Student: The target is a bacterial anti-sigma factor antagonist. The site combines a strand and a helix, mixing hydrophobic side chains with acidic ones. How does a binder cover the greasy parts while satisfying the polar groups?

The target sequence is: MREFEINLEPLSPEVTLIHVAGWLDAHTFEYMEQTVNNLFAEGKSRLAIDLSQVEYISSAGAGVFIGSLATAHEKGGNIVLMNPTEPVKEVFDMLGLSQVFTFAQTKPAALTALKAAK

The starting nanobody is: QVQLVESGGGSVQAGGSLRLSCAASGQFYGVLSMGWFRQAPGKEREGVAALSRLFDDTYYADSVKGRFTVSLDNAKNTVYLQMNSLKPEDTALYYCAAQNSFTAKRFEEKSVDYWGQGTQVTVSA

Predicted complex (target, then binder):
């Protein structure tokens, strides 16, 4: 079982990539929520979220993304999801979230979707 | 892009105290963890103490628990290490470190993104 981890990677002055690893569940979702909210407070509203190392996601974990997307939109930005594992994608599919989010496989594709490549 | 500047090192007799400071500048918003490593002569560099910038999470090496306290002044972007009841074995070069990553209850050298230049602490018997 991979330890829960968050890593922040600035891709451009306007776009931040958030790498998440491990389980995004009732014990860890608040770390993710606080991280995203701090980025919003710092004026970063164009976010890419790398889910390739997330092994499990609960309803609480998935809920963070819904709220965060709404906030990003309010601030004139967006959230793009990258490379969810099969179990995570199934949760997003089951909750109807796969049609709400844009998905990207590479950093350039994520930047293009966020329209921050200036 | 993040610069770390240590101060507060020096010489002290066993039982004494020192307070190290590390001022951070640059693009600090992406830093999730800060703390201190140390390297004694002939030894590997080891994590001493760390805290999360956003969360209520701290780390202390077993050898320093109860004697050292790490703290952060968010207004000054400065992390401190209060070292009490110092022992000769605390003699080392102390490095401020910052990471773009967070892992609960861990502060690992491989994850450090920014290092200070180090400040010497010498504890005489």
């Amino acid at each position: 079982m991979r330890e829960f981890e968050i890593n922040l990677e600035p891709l451009s002055p306007e776009v931040t990539l958030i790498h998440v690893a491990g389980w995004l569940d009732a014990h860890t979702f608040e770390y993710m929520e606080q991280t995203v909210n701090n980025l919003f407070a710092e004026g970063k509203s164009r976010l890419a979220i790398d889910l390739s190392q997330v092994e499990y996601i609960s309803s609480a974990g998935a809920g963070v993304f819904i709220g965060s997307l709404a906030t990003a939109h309010e601030k004139g930005g967006n959230i793009v999801l990258m490379n969810p594992t099969e179990p995570v994608k199934e949760v997003f599919d089951m909750l109807g979230l796969s049609q709400v989010f844009t998905f990207a496989q590479t950093k350039p594709a994520a930047l293009t979707a966020l329209k921050a490549a200036k | 892009q993040v610069q770390l500047v240590e101060s507060g090192g020096g010489s002290v007799q066993a039982g004494g105290s020192l307070r190290l400071s590390c001022a951070a500048s640059g693009q600090f918003y992406g830093v999730l963890s800060m703390g201190w490593f140390r390297q004694a002569p002939g030894k590997e560099r080891e994590g001493v103490a760390a805290l999360s910038r956003l969360f209520d999470d701290t780390y202390y090496a077993d050898s320093v628990k109860g004697r050292f306290t790490v703290s952060l002044d968010n207004a000054k972007n400065t992390v401190y290490l209060q070292m009490n009841s110092l022992k000769p074995e605390d003699t080392a070069l102390y490095y401020c470190a910052a990471q773009n990553s967070f892992t609960a209850k861990r502060f690992e050298e491989k994850s450090v993104d920014y290092w200070g230049q180090g400040t010497q602490v010498t504890v005489s018997a």

Tutor: Every structure here is modelled, so read each effect on binding as a prediction. Numbering is sequential along each chain, not an antibody scheme. Initially, the binder's CDR3 residues N100 and F102 form backbone hydrogen bonds with target L8 and I6. In CDR1, Y29 rests against target L39, E42 and K44, and L32 against target I6 and L8. CDR2 meets the helix.

Student: The first step mutates the binder from A to P at position 104 and R to K at position 106. Would that be expected to raise or lower binding?

Tutor: It is predicted to raise it greatly, and this becomes the working design. A104 only grazes target Y31, whereas P104 sits against both F4 and Y31. K106 keeps the salt bridge to target E3, while binder S101 gains contact with target E5 and T103 hydrogen-bonds to the backbone of target F4. Proline's ring may suit the aromatic patch, though this step cannot separate the mutations.

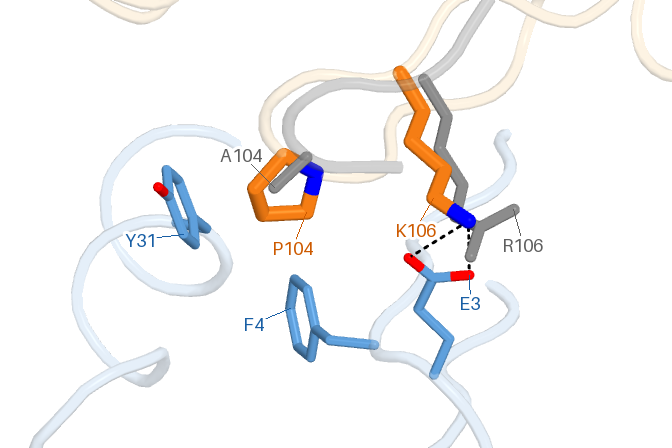
A to P at position 104 and R to K at position 106 near target E3, F4 and Y31, with old side chains gray, new ones orange and target residues blue. Dashes in these pictures mark polar contacts in a single prediction; the text counts only contacts that most of the models share.

Student: What do R to N at position 53 and F to R at position 102 do to the interaction?

Tutor: They are predicted to loosen it sharply. R53 only brushes target N38, but F102 lies against target Y31. The variant cannot be placed reliably, so blaming the loss of that aromatic contact is an inference.

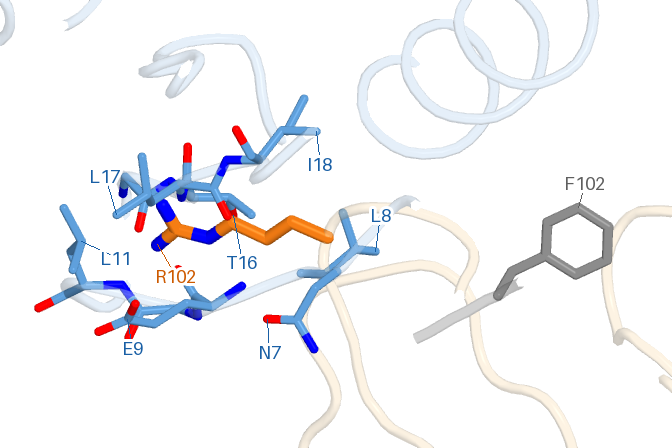
F to R at position 102, overlaid on the earlier pose, with target residues including N7, L8 and E9.

Student: Take Y to G at position 29, L to Y at 32, L to I at 54 and T to M at 103. Favourable or unfavourable?

Tutor: Very unfavourable in the prediction, with no trustworthy arrangement. Glycine removes the ring covering target P10, L39, E42 and K44, and tyrosine might crowd target I6 and L8. The other mutations, beside target N38 and E3, could also contribute.

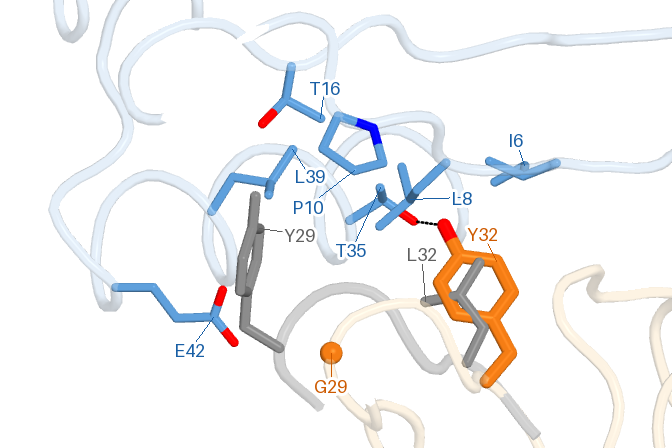
Y to G at position 29 and L to Y at position 32, with target I6, L8, L39 and E42.

Student: A colleague thinks G to E at position 30, F to Q at 55, N to D at 100 and T to P at 103 together weaken predicted binding. Is that true?

Tutor: Yes, predicted binding falls steeply, and the new contacts are uncertain. Possibly the added acids are unwelcome near target L8, or proline distorts the loop where T103 bonds to target F4. F55's ring also disappears from beside target Y31 and Q34.

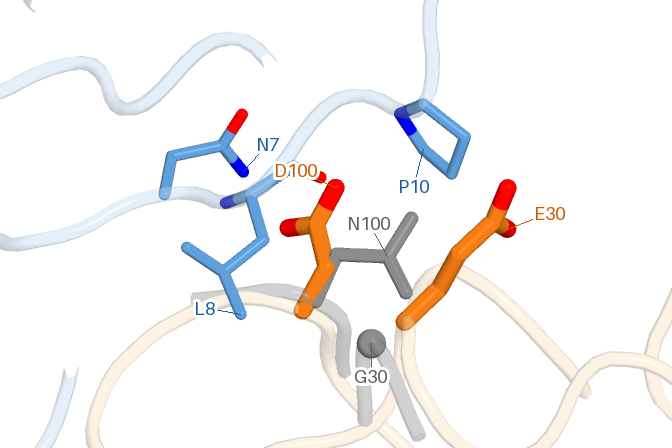
N to D at position 100 and G to E at position 30, overlaid on the earlier pose, with target N7, L8 and P10.

Student: Does F to G at position 55 with F to N at position 102 outperform the working design?

Tutor: No, it is computed to underperform badly, without a dependable binding geometry. Both rings that touch target Y31 are gone, which plausibly costs hydrophobic burial.

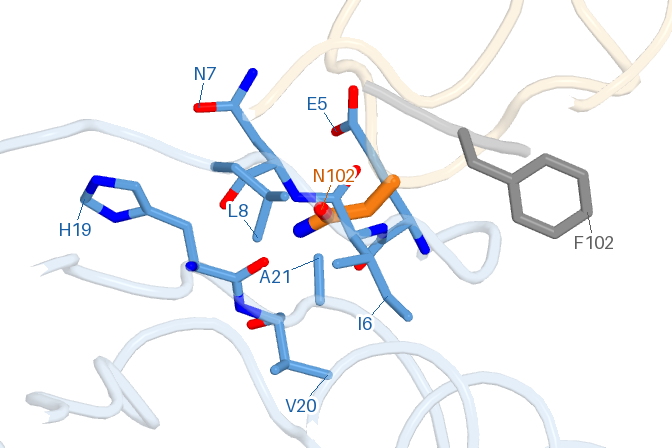
F to N at position 102, overlaid on the earlier pose, with target residues including E5, I6, N7 and L8.

Student: Is S to G at position 101 with F to D at position 102 expected to bind worse?

Tutor: Yes, far worse by prediction, and no clear placement emerges. Glycine drops the side chain beside target E5 and N7, while aspartate offers target Y31 a charge instead of a ring. Every variant lacking F102 fares badly, though each carries another mutation.

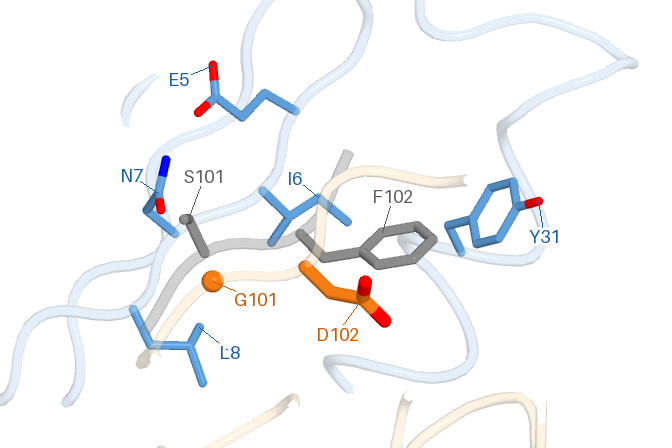
F to D at position 102 and S to G at position 101, with target E5, I6, N7 and Y31.

Student: Would G to L at position 30 be predicted to raise or lower binding?

Tutor: Raise it, most likely, so L30 joins the working design. Glycine scarcely reaches target L8, whereas leucine nestles against L8 and P10, presumably burying their nonpolar surfaces. Binder N100 also gains a hydrogen bond to the backbone of target L8.

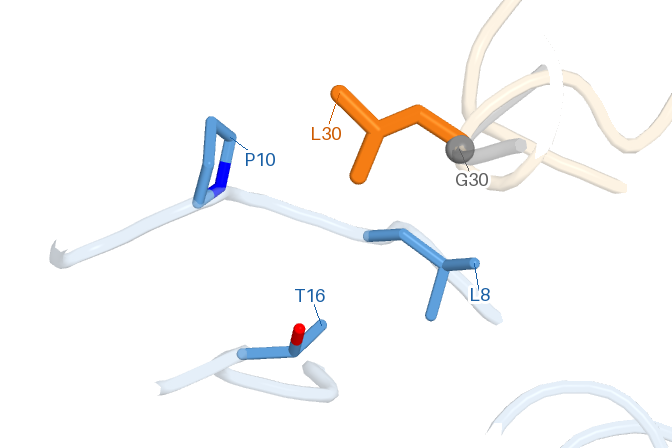
G to L at position 30, with target L8, P10 and T16.

Student: Say what happens with L to V at position 54, F to L at 55, S to T at 101 and T to I at 103.

Tutor: Nothing notable; the modelled interaction holds, and the working design stays. Position 54 shifts from target N38 to Y31, L55 adds target E30, T101 hydrogen-bonds to target N7, and binder R53 gains a salt bridge to target E42. I103 reaches target E5 but loses the bond to F4, so gains and losses may cancel.

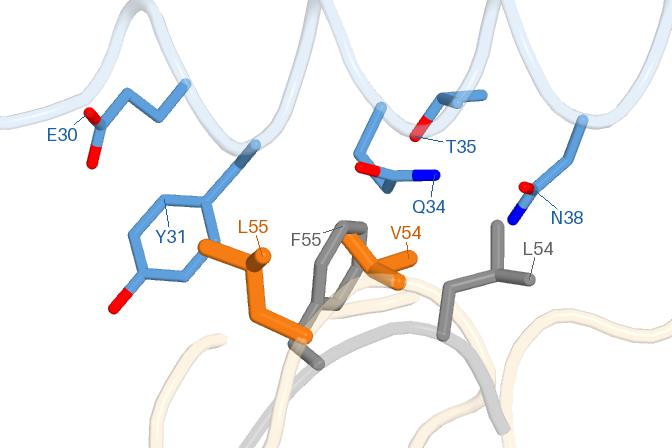
F to L at position 55 and L to V at position 54, with target E30, Y31, Q34 and N38.

Student: Is K to R at position 106 favourable or unfavourable?

Tutor: Neither; it looks neutral in the model, and K106 stays. Either cation pairs with target E3. This reversal suggests that P104 supplies most of the first step's gain.

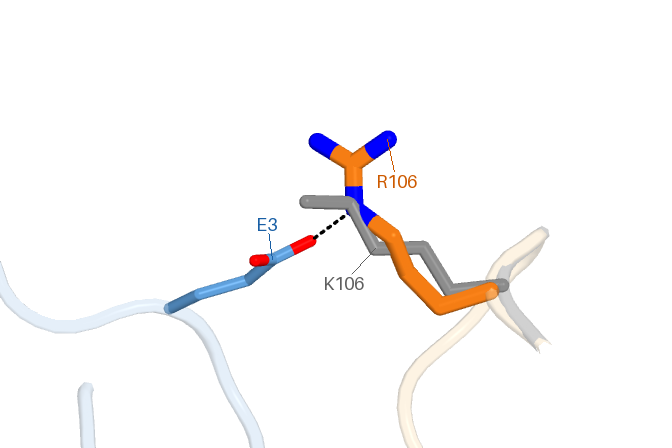
K to R at position 106, with target E3.

Student: My colleague expects N to R at position 100 to weaken binding. Do you agree?

Tutor: No, predicted binding is comparable, and N100 remains. Arginine preserves the hydrogen bonds to target L8 and leans on that residue, but binder L30 loses its own contact there, perhaps an even trade.

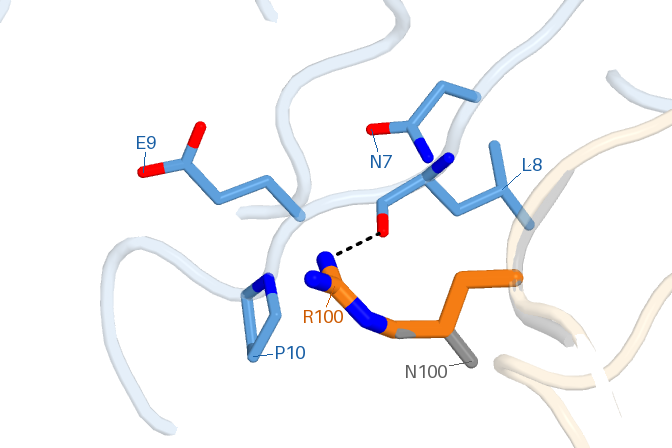
N to R at position 100, with target N7, L8, E9 and P10.

Student: Consider R to K at position 53, F to S at 55, S to T at 101 and T to V at 103. Does that outperform the working design?

Tutor: Yes, it is predicted to, and all four carry forward. T101 hydrogen-bonds to target N7, and V103 lies against target E3 and E5, giving up the bond to F4. Both are beta-branched, which suits an extended backbone. K53 remains peripheral, S55 largely withdraws from target Y31 and Q34, and binder L54 moves from target N38 to Q34 and T35. No single mutation earns the credit, especially as similar CDR3 changes appear in an earlier neutral step.

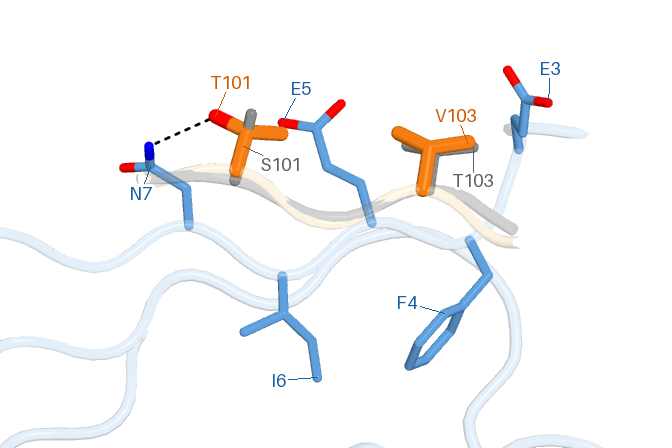
S to T at position 101 and T to V at position 103, with target E3, F4, E5 and N7.

Student: Is V to G at position 103 with P to Y at position 104 predicted to bind worse?

Tutor: Yes, worse, according to the model. Close contacts with target E3, E5, F4 and Y31 fade, and binder K106 loses its salt bridge. Replacing valine and proline may leave the loop too flexible.

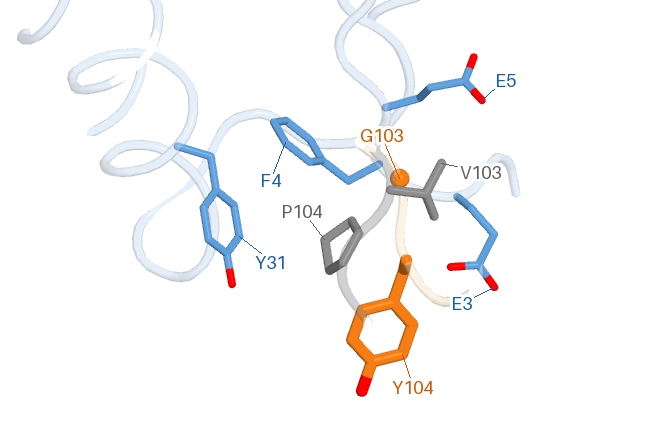
V to G at position 103 and P to Y at position 104, with target E3, F4, E5 and Y31.

Student: Would L to W at position 30 be expected to raise or lower binding?

Tutor: It is predicted to lower it. Both side chains touch target L8 and P10, so the contacts do not explain the loss. Tryptophan may simply fit less comfortably.

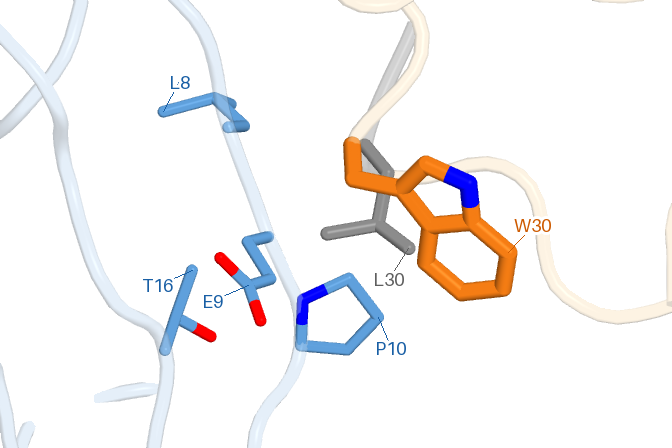
L to W at position 30, with target L8, E9, P10 and T16.

Student: What does Q to M at position 27 do to the interaction?

Tutor: Little; predicted binding holds, and Q27 stays. Methionine settles onto target P10, which glutamine only skims, but that extra contact apparently adds little.

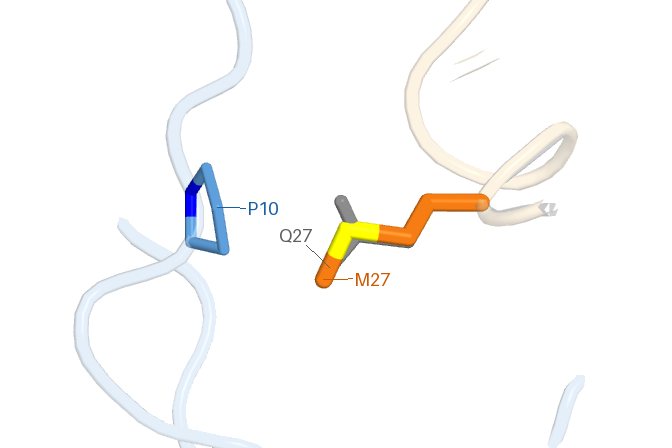
Q to M at position 27, with target P10.

Student: Are T to S at position 101 and V to R at position 103 favourable or unfavourable?

Tutor: Together they are computed to be neutral, and neither is kept. R103 adds a salt bridge to target E5, while S101 loses contact with E5 and the hydrogen bond to target N7. These may offset each other.

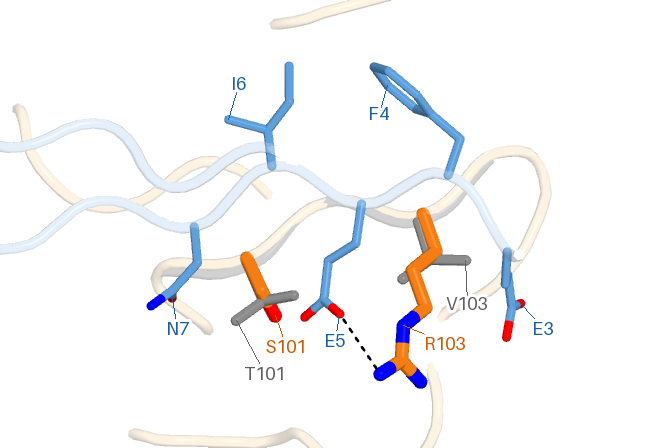
V to R at position 103 and T to S at position 101, with target E3, E5 and N7.

Student: My colleague suspects that L to R at position 32 with T to N at position 101 is predicted to bind more poorly. Is that so?

Tutor: Yes, the predicted loss is large. R32 hydrogen-bonds to target N38 and still touches L8, but abandons I6. N101 bonds to target E5 instead of N7. Putting a charge on a hydrophobic patch is a plausible cause, though it is not isolated.

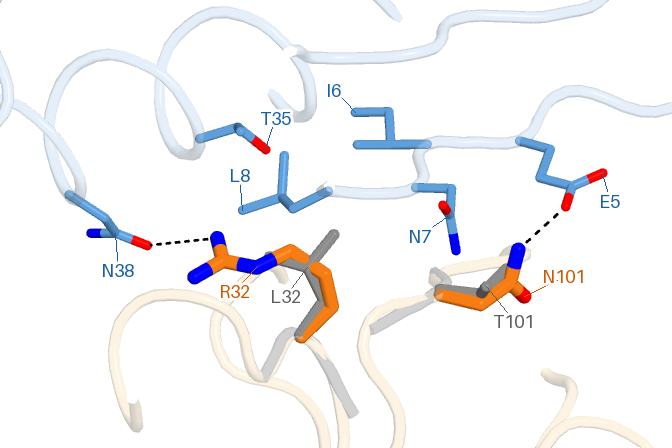
T to N at position 101 and L to R at position 32, with target E5, I6, N7, L8 and N38.

Student: Which design comes out best, and what does this target want?

Tutor: The working design with L30, K53, S55, T101, V103, P104 and K106 has a confidently modelled interface and is predicted to bind far better than the start.

Its sequence is: QVQLVESGGGSVQAGGSLRLSCAASGQFYLVLSMGWFRQAPGKEREGVAALSKLSDDTYYADSVKGRFTVSLDNAKNTVYLQMNSLKPEDTALYYCAAQNTFVPKKFEEKSVDYWGQGTQVTVSA

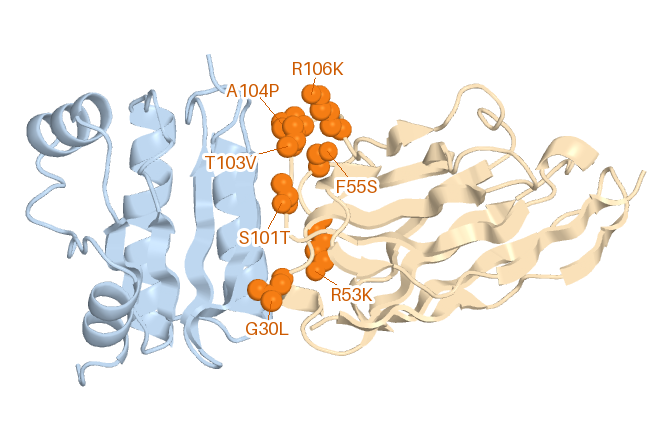
The final complex, with the target pale blue, the binder pale orange and side chains that differ from the start as orange spheres.

Tutor: The predictions favour a CDR3 that pairs its backbone with target I6 and L8 and sets F102 and P104 against target F4 and Y31. Compact T101 and V103 suit the strand, although alternatives are tolerated, and either lysine or arginine at 106 serves target E3. In CDR1, they favour leucines at 30 and 32 over target I6, L8 and P10, with Y29 against target L39. Binder L54 covers the helix, while position 55 needs no ring.

They disfavour tryptophan at 30 and replacing V103 and P104 with glycine and tyrosine. With less certainty, because the mutations come in groups, they also warn against polar replacements for F102, bulk or charge at 32, stripping Y29, and acids near target L8.